# A minibinder against a Gemmatimonas response regulator

The starting design is a 90-residue minibinder that lays its helix against a response regulator from Gemmatimonas sp., with loops reaching the surrounding surface.

Target sequence: MSVLAAVRHVLVVDDHADAAESLALLLQREGHSVDVAFDGRDALAQYERAHHDAVIMDIGLPVLDGYECARAMRRVQGDRALLLIALTGWGHPEDRRRSEASGFDHHLVKPVRPSELNALLVAAQRTE

Starting design: MKLLKEYTVRLKLKNGKEYDVYVQIFDDNGEIAMDMTVTNVKTGEVLDQEEEPIKIPYEDIKENPEGLKPSAALVAYYFNYYFGHRVKKQ

Predicted complex (target, then binder):
Amino acid sequence: MSVLAAVRHVLVVDDHADAAESLALLLQREGHSVDVAFDGRDALAQYERAHHDAVIMDIGLPVLDGYECARAMRRVQGDRALLLIALTGWGHPEDRRRSEASGFDHHLVKPVRPSELNALLVAAQRTE
Amino acid sequence: MKLLKEYTVRLKLKNGKEYDVYVQIFDDNGEIAMDMTVTNVKTGEVLDQEEEPIKIPYEDIKENPEGLKPSAALVAYYFNYYFGHRVKKQ
């Protein structure tokens, strides 16, 4: 019996480039491999190529919004595991319901504490 | 609150602008709180943090030889969240 490794291949999606890069750097320091995308179309293209283990996505993306992007990622995921985390500026109940309906596993209100985010990333799943 | 540490981090944004972030770290009833004052390196304009000092969990401040000191990366993370829109106006 084994426990999944704590290290993930993560895609950070945020149209604010400095915010995305600063979060990516913090997660890299935790040992994760981190890619960055600045809009939903690029995020989806990167996911299709690399099949990241986790995606942390700002909902308010340009071009392809975060909800549409999440649904698209779930459609192309296949049988791979994917942890999908939504980041939002507001915690409105309607946004939470829509986030769940779009396939997000978690939704967090910004600013998110890096340790809280890393705790979600390193949570292990037992393999059968 | 008791001042524990102060230092400056220089951050360079994607647009090439540079800012000096003067960081003050306080003990707030056994918790770590951070306050930032931002100076545009080229113009000298100063922006103070308008929000209350940021409560930082101990887990986010990795141990280092200089004591409880947020890393430059952690400072950049909070800088981008709290000052990002304001520094675009520079």

Along the binder's helix, A73, L74 and Y77 cover a hydrophobic patch formed by target L23, L25, L26 and P114, while N80 meets target D18 and A19, and Y81 meets target K110 and P111. In the binder's loops, K14 pairs with target E21, D60 hydrogen-bonds to target S115, and K62 pairs with target E30.

All structures and binding outcomes here are a computer model's predictions, not measurements. Each mutant makes replacements in the incumbent, the best binder so far. Residues belong to the binder unless marked as the target's.

## The helix and its flanking contacts

What happens with D60->S + Y81->Q, in a loop and the helix?

Prediction: The mutant is a poorer predicted binder, and the start remains the incumbent. D60 hydrogen-bonds to target S115, and Y81 to the backbone of target K110. Smaller side chains may fall short of these partners, but the mutant cannot be placed reliably enough to tell.

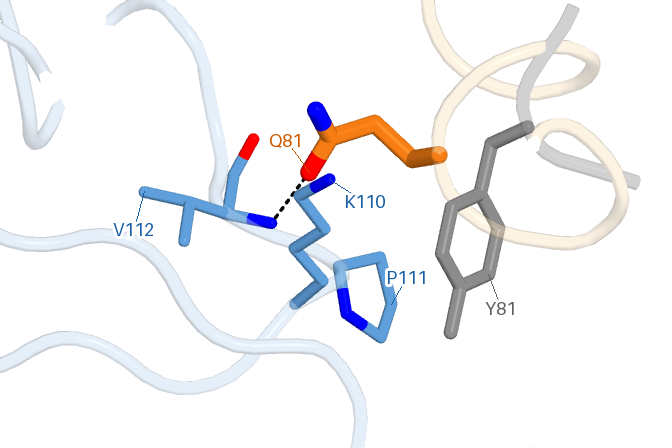
Y81->Q near target K110, P111 and V112, with the old side chain gray, the new one orange and target residues blue. Only one of the repeated predictions is pictured each time, with dashes for its possible hydrogen bonds; some don't hold up in repeat predictions, and the text doesn't count them.

How does L13->D + A76->M, in the first strand and the helix, fare?

Prediction: It is a far poorer predicted binder, with no dependable pose. L13 rests against target D18, so aspartate there plausibly brings like charges together. A76 only grazes target S22, and methionine's share of the loss is unknown.

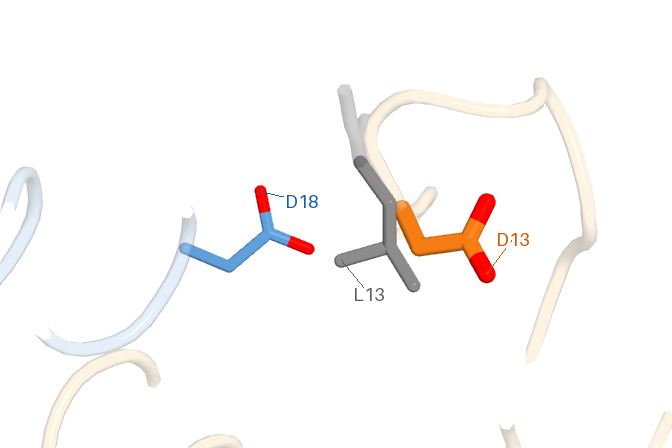
L13->D beside target D18.

What follows from K14->R + Y81->H, in a loop and the helix?

Prediction: This is a better predicted binder and becomes the incumbent. R14 keeps lysine's backbone hydrogen bond to target D18 and salt bridge with target E21, and its broader side chain also reaches target A17 and F38. H81 stays against target K110 and P111 but loses tyrosine's hydrogen bond, while K88 gains one to target H16. Arginine's reach may explain the gain, though neither replacement is tested alone.

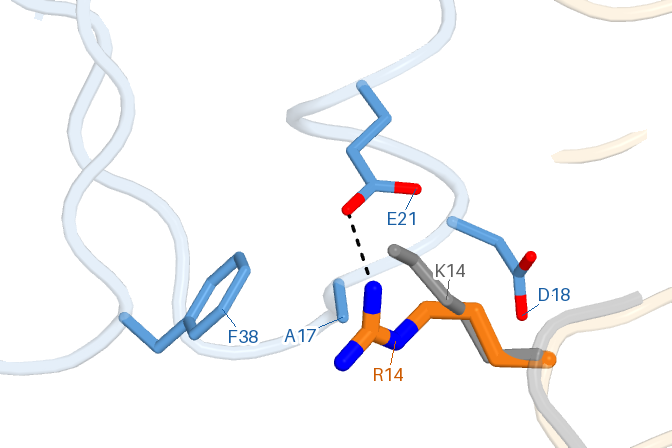
K14->R among target A17, D18, E21 and F38.

What does A73->V + A76->M do within the helix?

Prediction: It makes a far poorer predicted binder and is dropped. V73 adds target R29 to alanine's contacts with target L25 and L26, and M76 settles against target S22. Elsewhere, K55 gains a backbone hydrogen bond to target R113, but D60, K62 and K88 lose contacts with target P114, E30 and H16, respectively. In this setting, the added bulk may shift the binder.

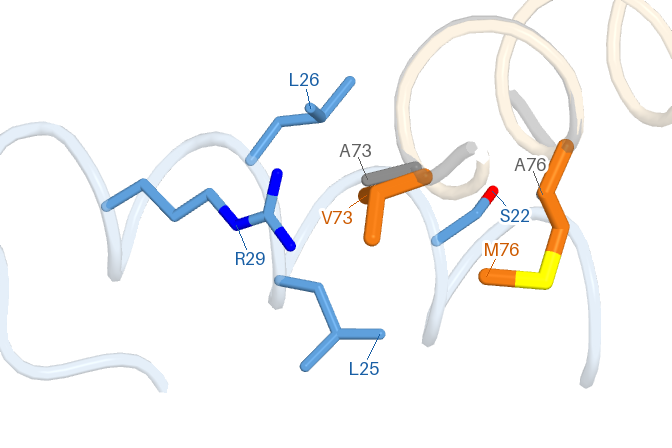
A73->V + A76->M facing target S22, L25, L26 and R29.

## The rim and the hydrophobic patch

How does D48->E + P57->A + K69->Q, in the fourth strand and loop positions, compare?

Prediction: The result is a better predicted binder, and all three replacements carry forward. A57 touches target R113 as proline does, and positions 48 and 69 have no lasting target contact before or after. The contacts do not explain the gain.

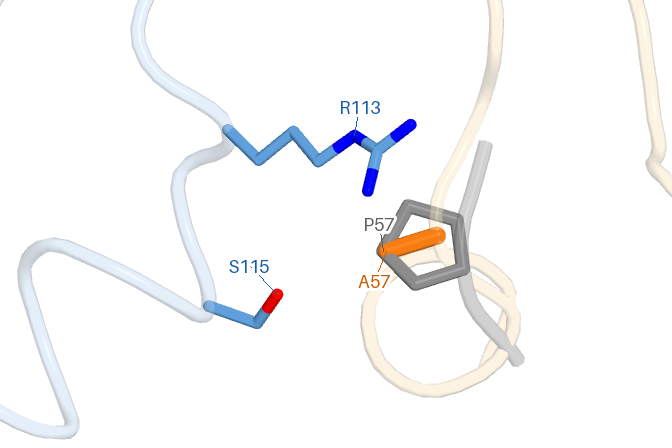
P57->A near target R113 and S115.

What comes of L13->Y + S71->D + L74->S, spanning strand, loop and helix?

Prediction: A far poorer predicted binder results, its placement uncertain. In the incumbent, L13 touches target D18, S71 brushes target R29, and L74 lies against target L26 and P114. Small, polar serine probably covers that last hydrophobic surface badly, though any of the replacements could contribute.

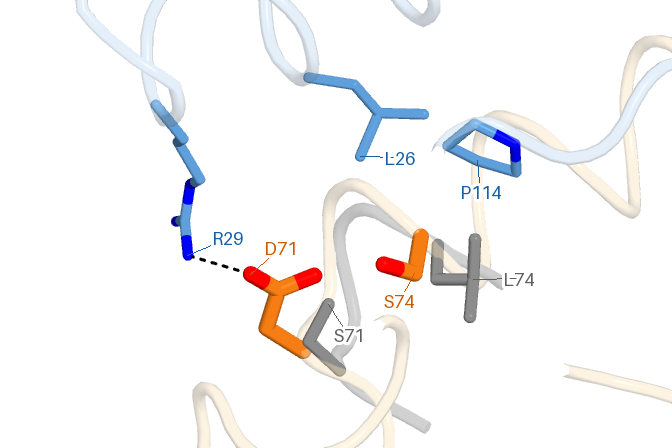
S71->D + L74->S near target L26, R29 and P114.

Where does R14->D + Y77->L + N80->D + H81->Y, in a loop and the helix, leave the design?

Prediction: It is a far poorer predicted binder and finds no convincing pose. Leucine cannot reproduce Y77's side-chain hydrogen bonding, where the partner is the backbone of target V112. R14 and N80 both contact target D18, so the new aspartates may also be repelled.

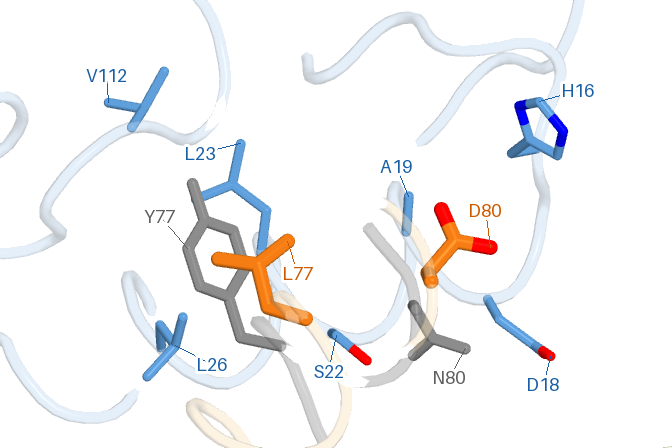
Y77->L + N80->D with target D18, A19, S22, L23, L26 and V112.

## The acidic patch and the target's K110 loop

What is the effect of K12->E + I32->P + H81->Y, in two strands and the helix?

Prediction: Predicted binding is about the same, so the incumbent stays. Positions 12 and 32 remain off the interface. Y81 recovers its hydrogen bond to the backbone of target K110 without evident benefit, suggesting that either ring serves against target K110 and P111.

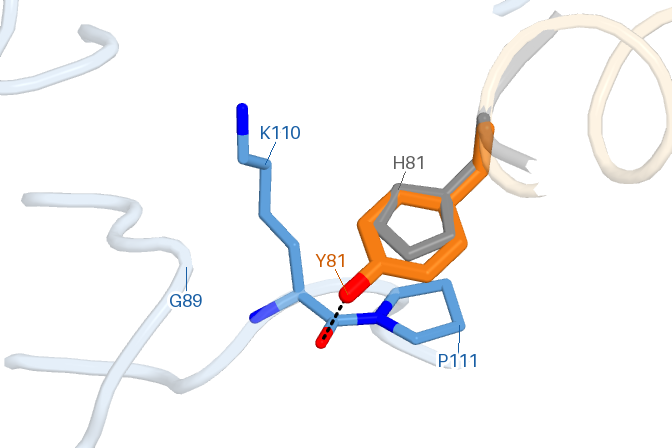
H81->Y beside target G89, K110 and P111.

What about R14->D + H81->Y, in a loop and the helix?

Prediction: This pair gives a poorer predicted binder. D14 keeps the backbone hydrogen bond but loses the salt bridge and the contacts with target A17 and F38, and its charge sits close to target D18 and E21. Y81 behaves as in the previous mutant, where it appears harmless, so aspartate is the likely cause.

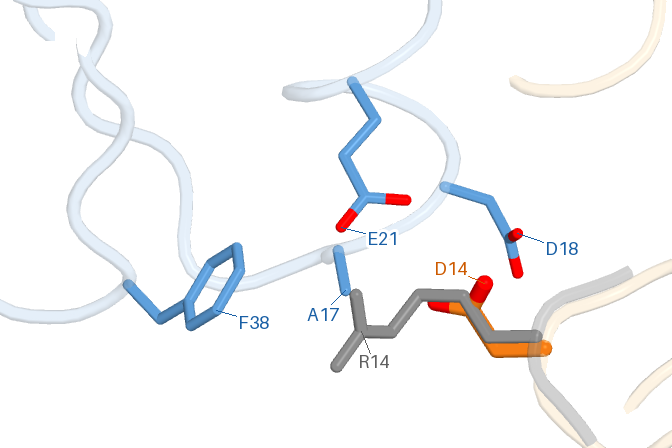
R14->D among target A17, D18, E21 and F38.

How does the design respond to V38->A + N80->A, in the third strand and the helix?

Prediction: It is a comparable predicted binder, and neither replacement is kept. Position 38 has no stable target contact. A80 still touches target D18 and A19 but gives up asparagine's hydrogen bonds to target D18 and S22. These seem dispensable, although a new backbone bond from K55 to target R113 may compensate.

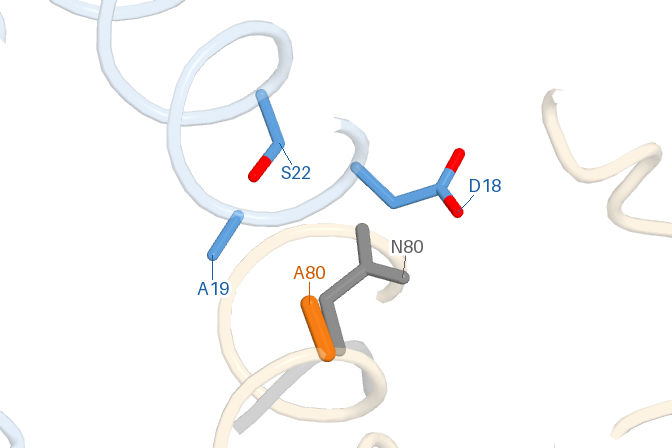
N80->A near target D18, A19 and S22.

What does R14->N + A76->F + N80->S + K88->F, in a loop and along the helix, produce?

Prediction: The mutant is a poorer predicted binder. N14 hydrogen-bonds to target D18 and E21 but lacks the salt bridge and the reach to target A17 and F38, while S80 retains only target A19. F76 gains packing against target D18 and S22, and F88 against target H16 and D18. The rings apparently fail to offset the losses, or carry costs of their own.

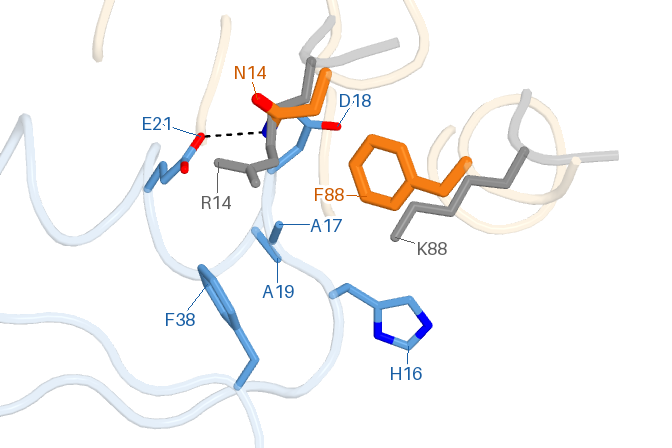
R14->N + K88->F with target H16, A17, D18, E21 and F38.

How does R14->D + D60->N + N80->D, in two loops and the helix, turn out?

Prediction: It is a far poorer predicted binder, without a trustworthy pose. Two new carboxylates near target D18 probably create repulsion, and asparagine may weaken the hydrogen bonds that D60 makes to target S115.

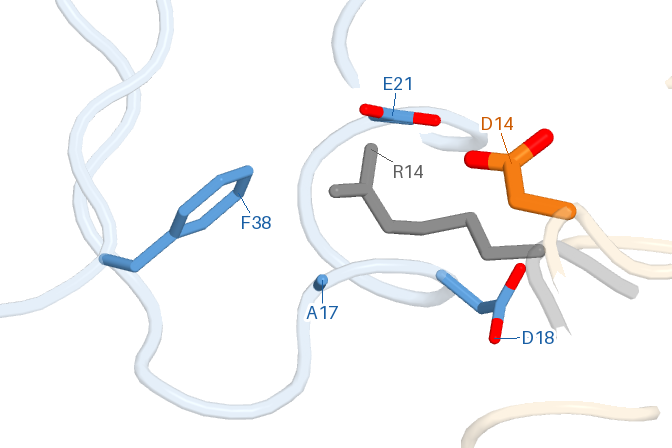
R14->D near target A17, D18, E21 and F38, with the mutant overlaid on the incumbent's pose.

## Along the target helix from A17 to E30

What happens with the loop replacements Y58->P + E63->D + N64->D?

Prediction: They yield a better predicted binder, the new incumbent. None of the old residues holds a steady target contact, but D63 forms a salt bridge with target R29. The shorter acid may position its charge better, while P58 and D64 could help indirectly by shaping the loop.

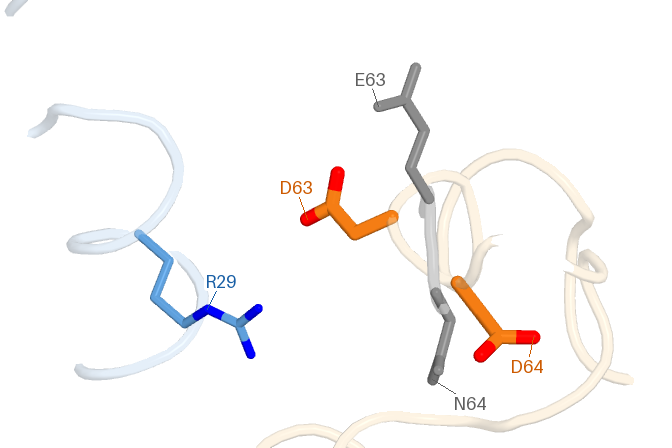
E63->D + N64->D near target R29.

How does Y77->K + Y78->I + K88->M, all in the helix, fare?

Prediction: This is a far poorer predicted binder that cannot be placed with confidence. Y77 nestles among target S22, L23, L26 and P114, a largely nonpolar site that probably suits charged lysine badly. Changes to Y78's contact with target P111, or K88's faint one with target H16, may also matter.

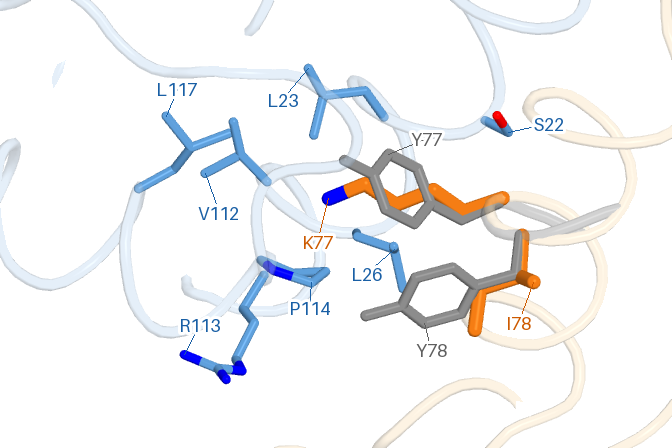
Y77->K + Y78->I near target L23, L26, V112 and P114, with the mutant overlaid on the incumbent's pose.

What follows from R14->H + N80->H, in a loop and the helix?

Prediction: Predicted binding is essentially unchanged, and the incumbent stands. H14 loses the salt bridge and target F38, yet still touches target A17 and hydrogen-bonds to target D18 and E21. H80 keeps asparagine's packing without its hydrogen bonds. A salt bridge at position 14 thus seems optional when enough packing and hydrogen bonding remain.

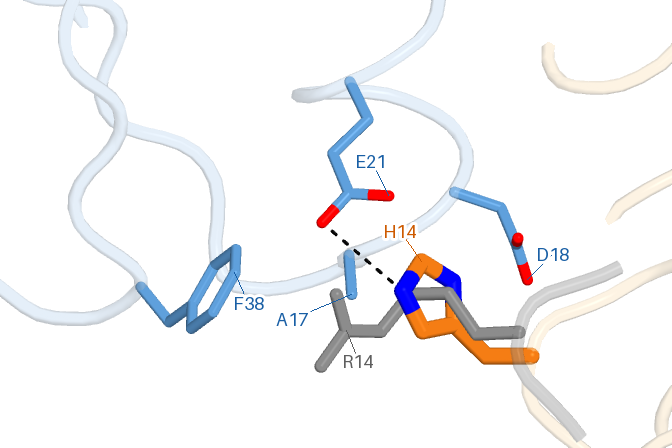
R14->H among target A17, D18, E21 and F38.

What is the result of S71->E + A73->I + Y77->E + H81->M, in the helix and the loop before it?

Prediction: The mutant is a far poorer predicted binder with an unresolved pose. Glutamate at 77 would put a charge into the hydrophobic patch, a plausible cause. The other replacements could disturb S71's hydrogen bond to target R29, A73's fit against target L25, or H81's against target K110 and P111.

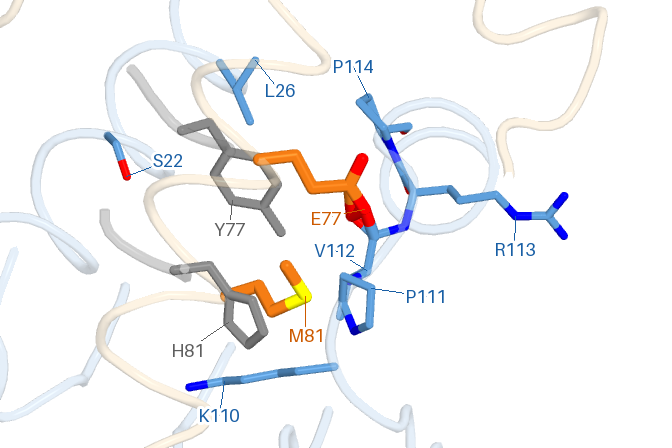
Y77->E + H81->M with target L26, K110, P111, V112 and P114.

How does A73->V + A76->M + N80->A + H85->Q, along the helix, compare?

Prediction: It is a better predicted binder and takes over as incumbent. V73 extends from target L25 to target S22 and L26, M76 lies against target D18 and S22, and Q85 gains a hydrogen bond to target H16. A80 keeps its packing but sheds hydrogen bonds. Y77 adds packing against target V112, while R14 loses its packing against target D18.

The same A73->V + A76->M pair fares far worse alone in an earlier incumbent. Perhaps the small A80 makes room for M76 one turn away, but Q85 and the replacements adopted in between could also account for the reversal.

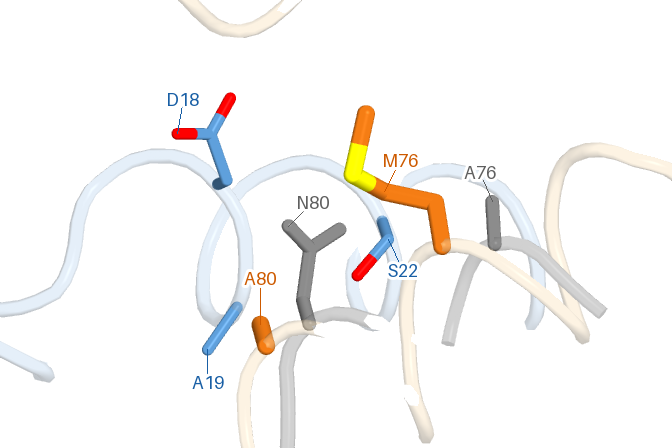
A76->M + N80->A facing target D18, A19 and S22.

What does L74->V + Y77->N do in the helix?

Prediction: It gives a far poorer predicted binder with no reliable placement. L74 and Y77 together cover target L26 and P114, and Y77 also reaches target L23 and V112. Shortening both probably leaves this patch underfilled.

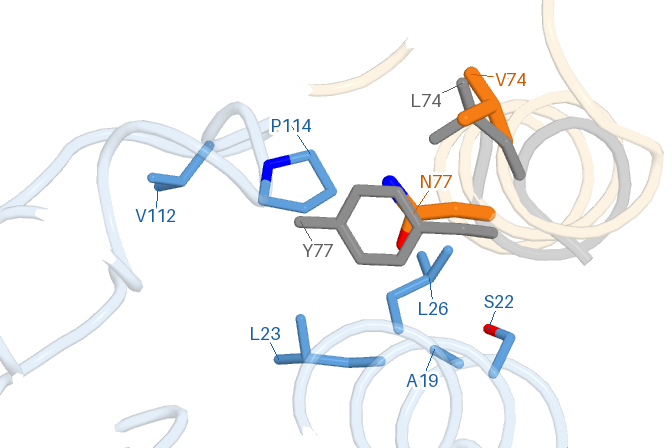
L74->V + Y77->N near target L23, L26, V112 and P114, with the mutant overlaid on the incumbent's pose.

## The whole interface

The best design is the incumbent that adds A73->V + A76->M + N80->A + H85->Q, a far better predicted binder than the start, with a confidently modelled interface. It inherits K14->R + Y81->H, D48->E + P57->A + K69->Q, and Y58->P + E63->D + N64->D.

Final design: MKLLKEYTVRLKLRNGKEYDVYVQIFDDNGEIAMDMTVTNVKTGEVLEQEEEPIKIAPEDIKDDPEGLQPSAVLVMYYFAHYFGQRVKKQ

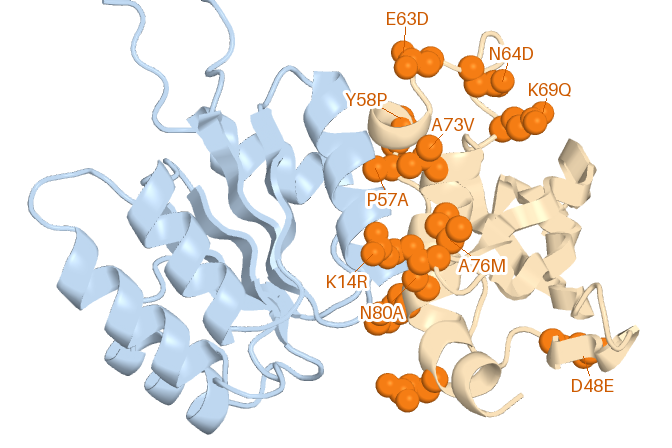
The final complex, with the target pale blue, the binder pale orange and side chains that differ from the start as orange spheres.

The predictions favor a hydrophobic helix face, with L74 and Y77 over target L26 and P114 and the tyrosine hydrogen-bonded to the backbone of target V112. Every mutant replacing either is a far poorer predicted binder, although each carries other replacements too. V73 and M76 extend this face but are favored only in the combination that includes A80 and Q85. Position 81 accepts histidine or tyrosine against target K110 and P111.

Around this core, the predictions favor complementary polar groups: arginine, or apparently histidine, at 14 against target A17 and E21, D60 at target S115, K62 opposite target E30, and D63 opposite target R29. They argue against acids at 13, 14 or 80 near target D18, against smaller or charged residues at 77, and against adding helix bulk without regard to its neighbors.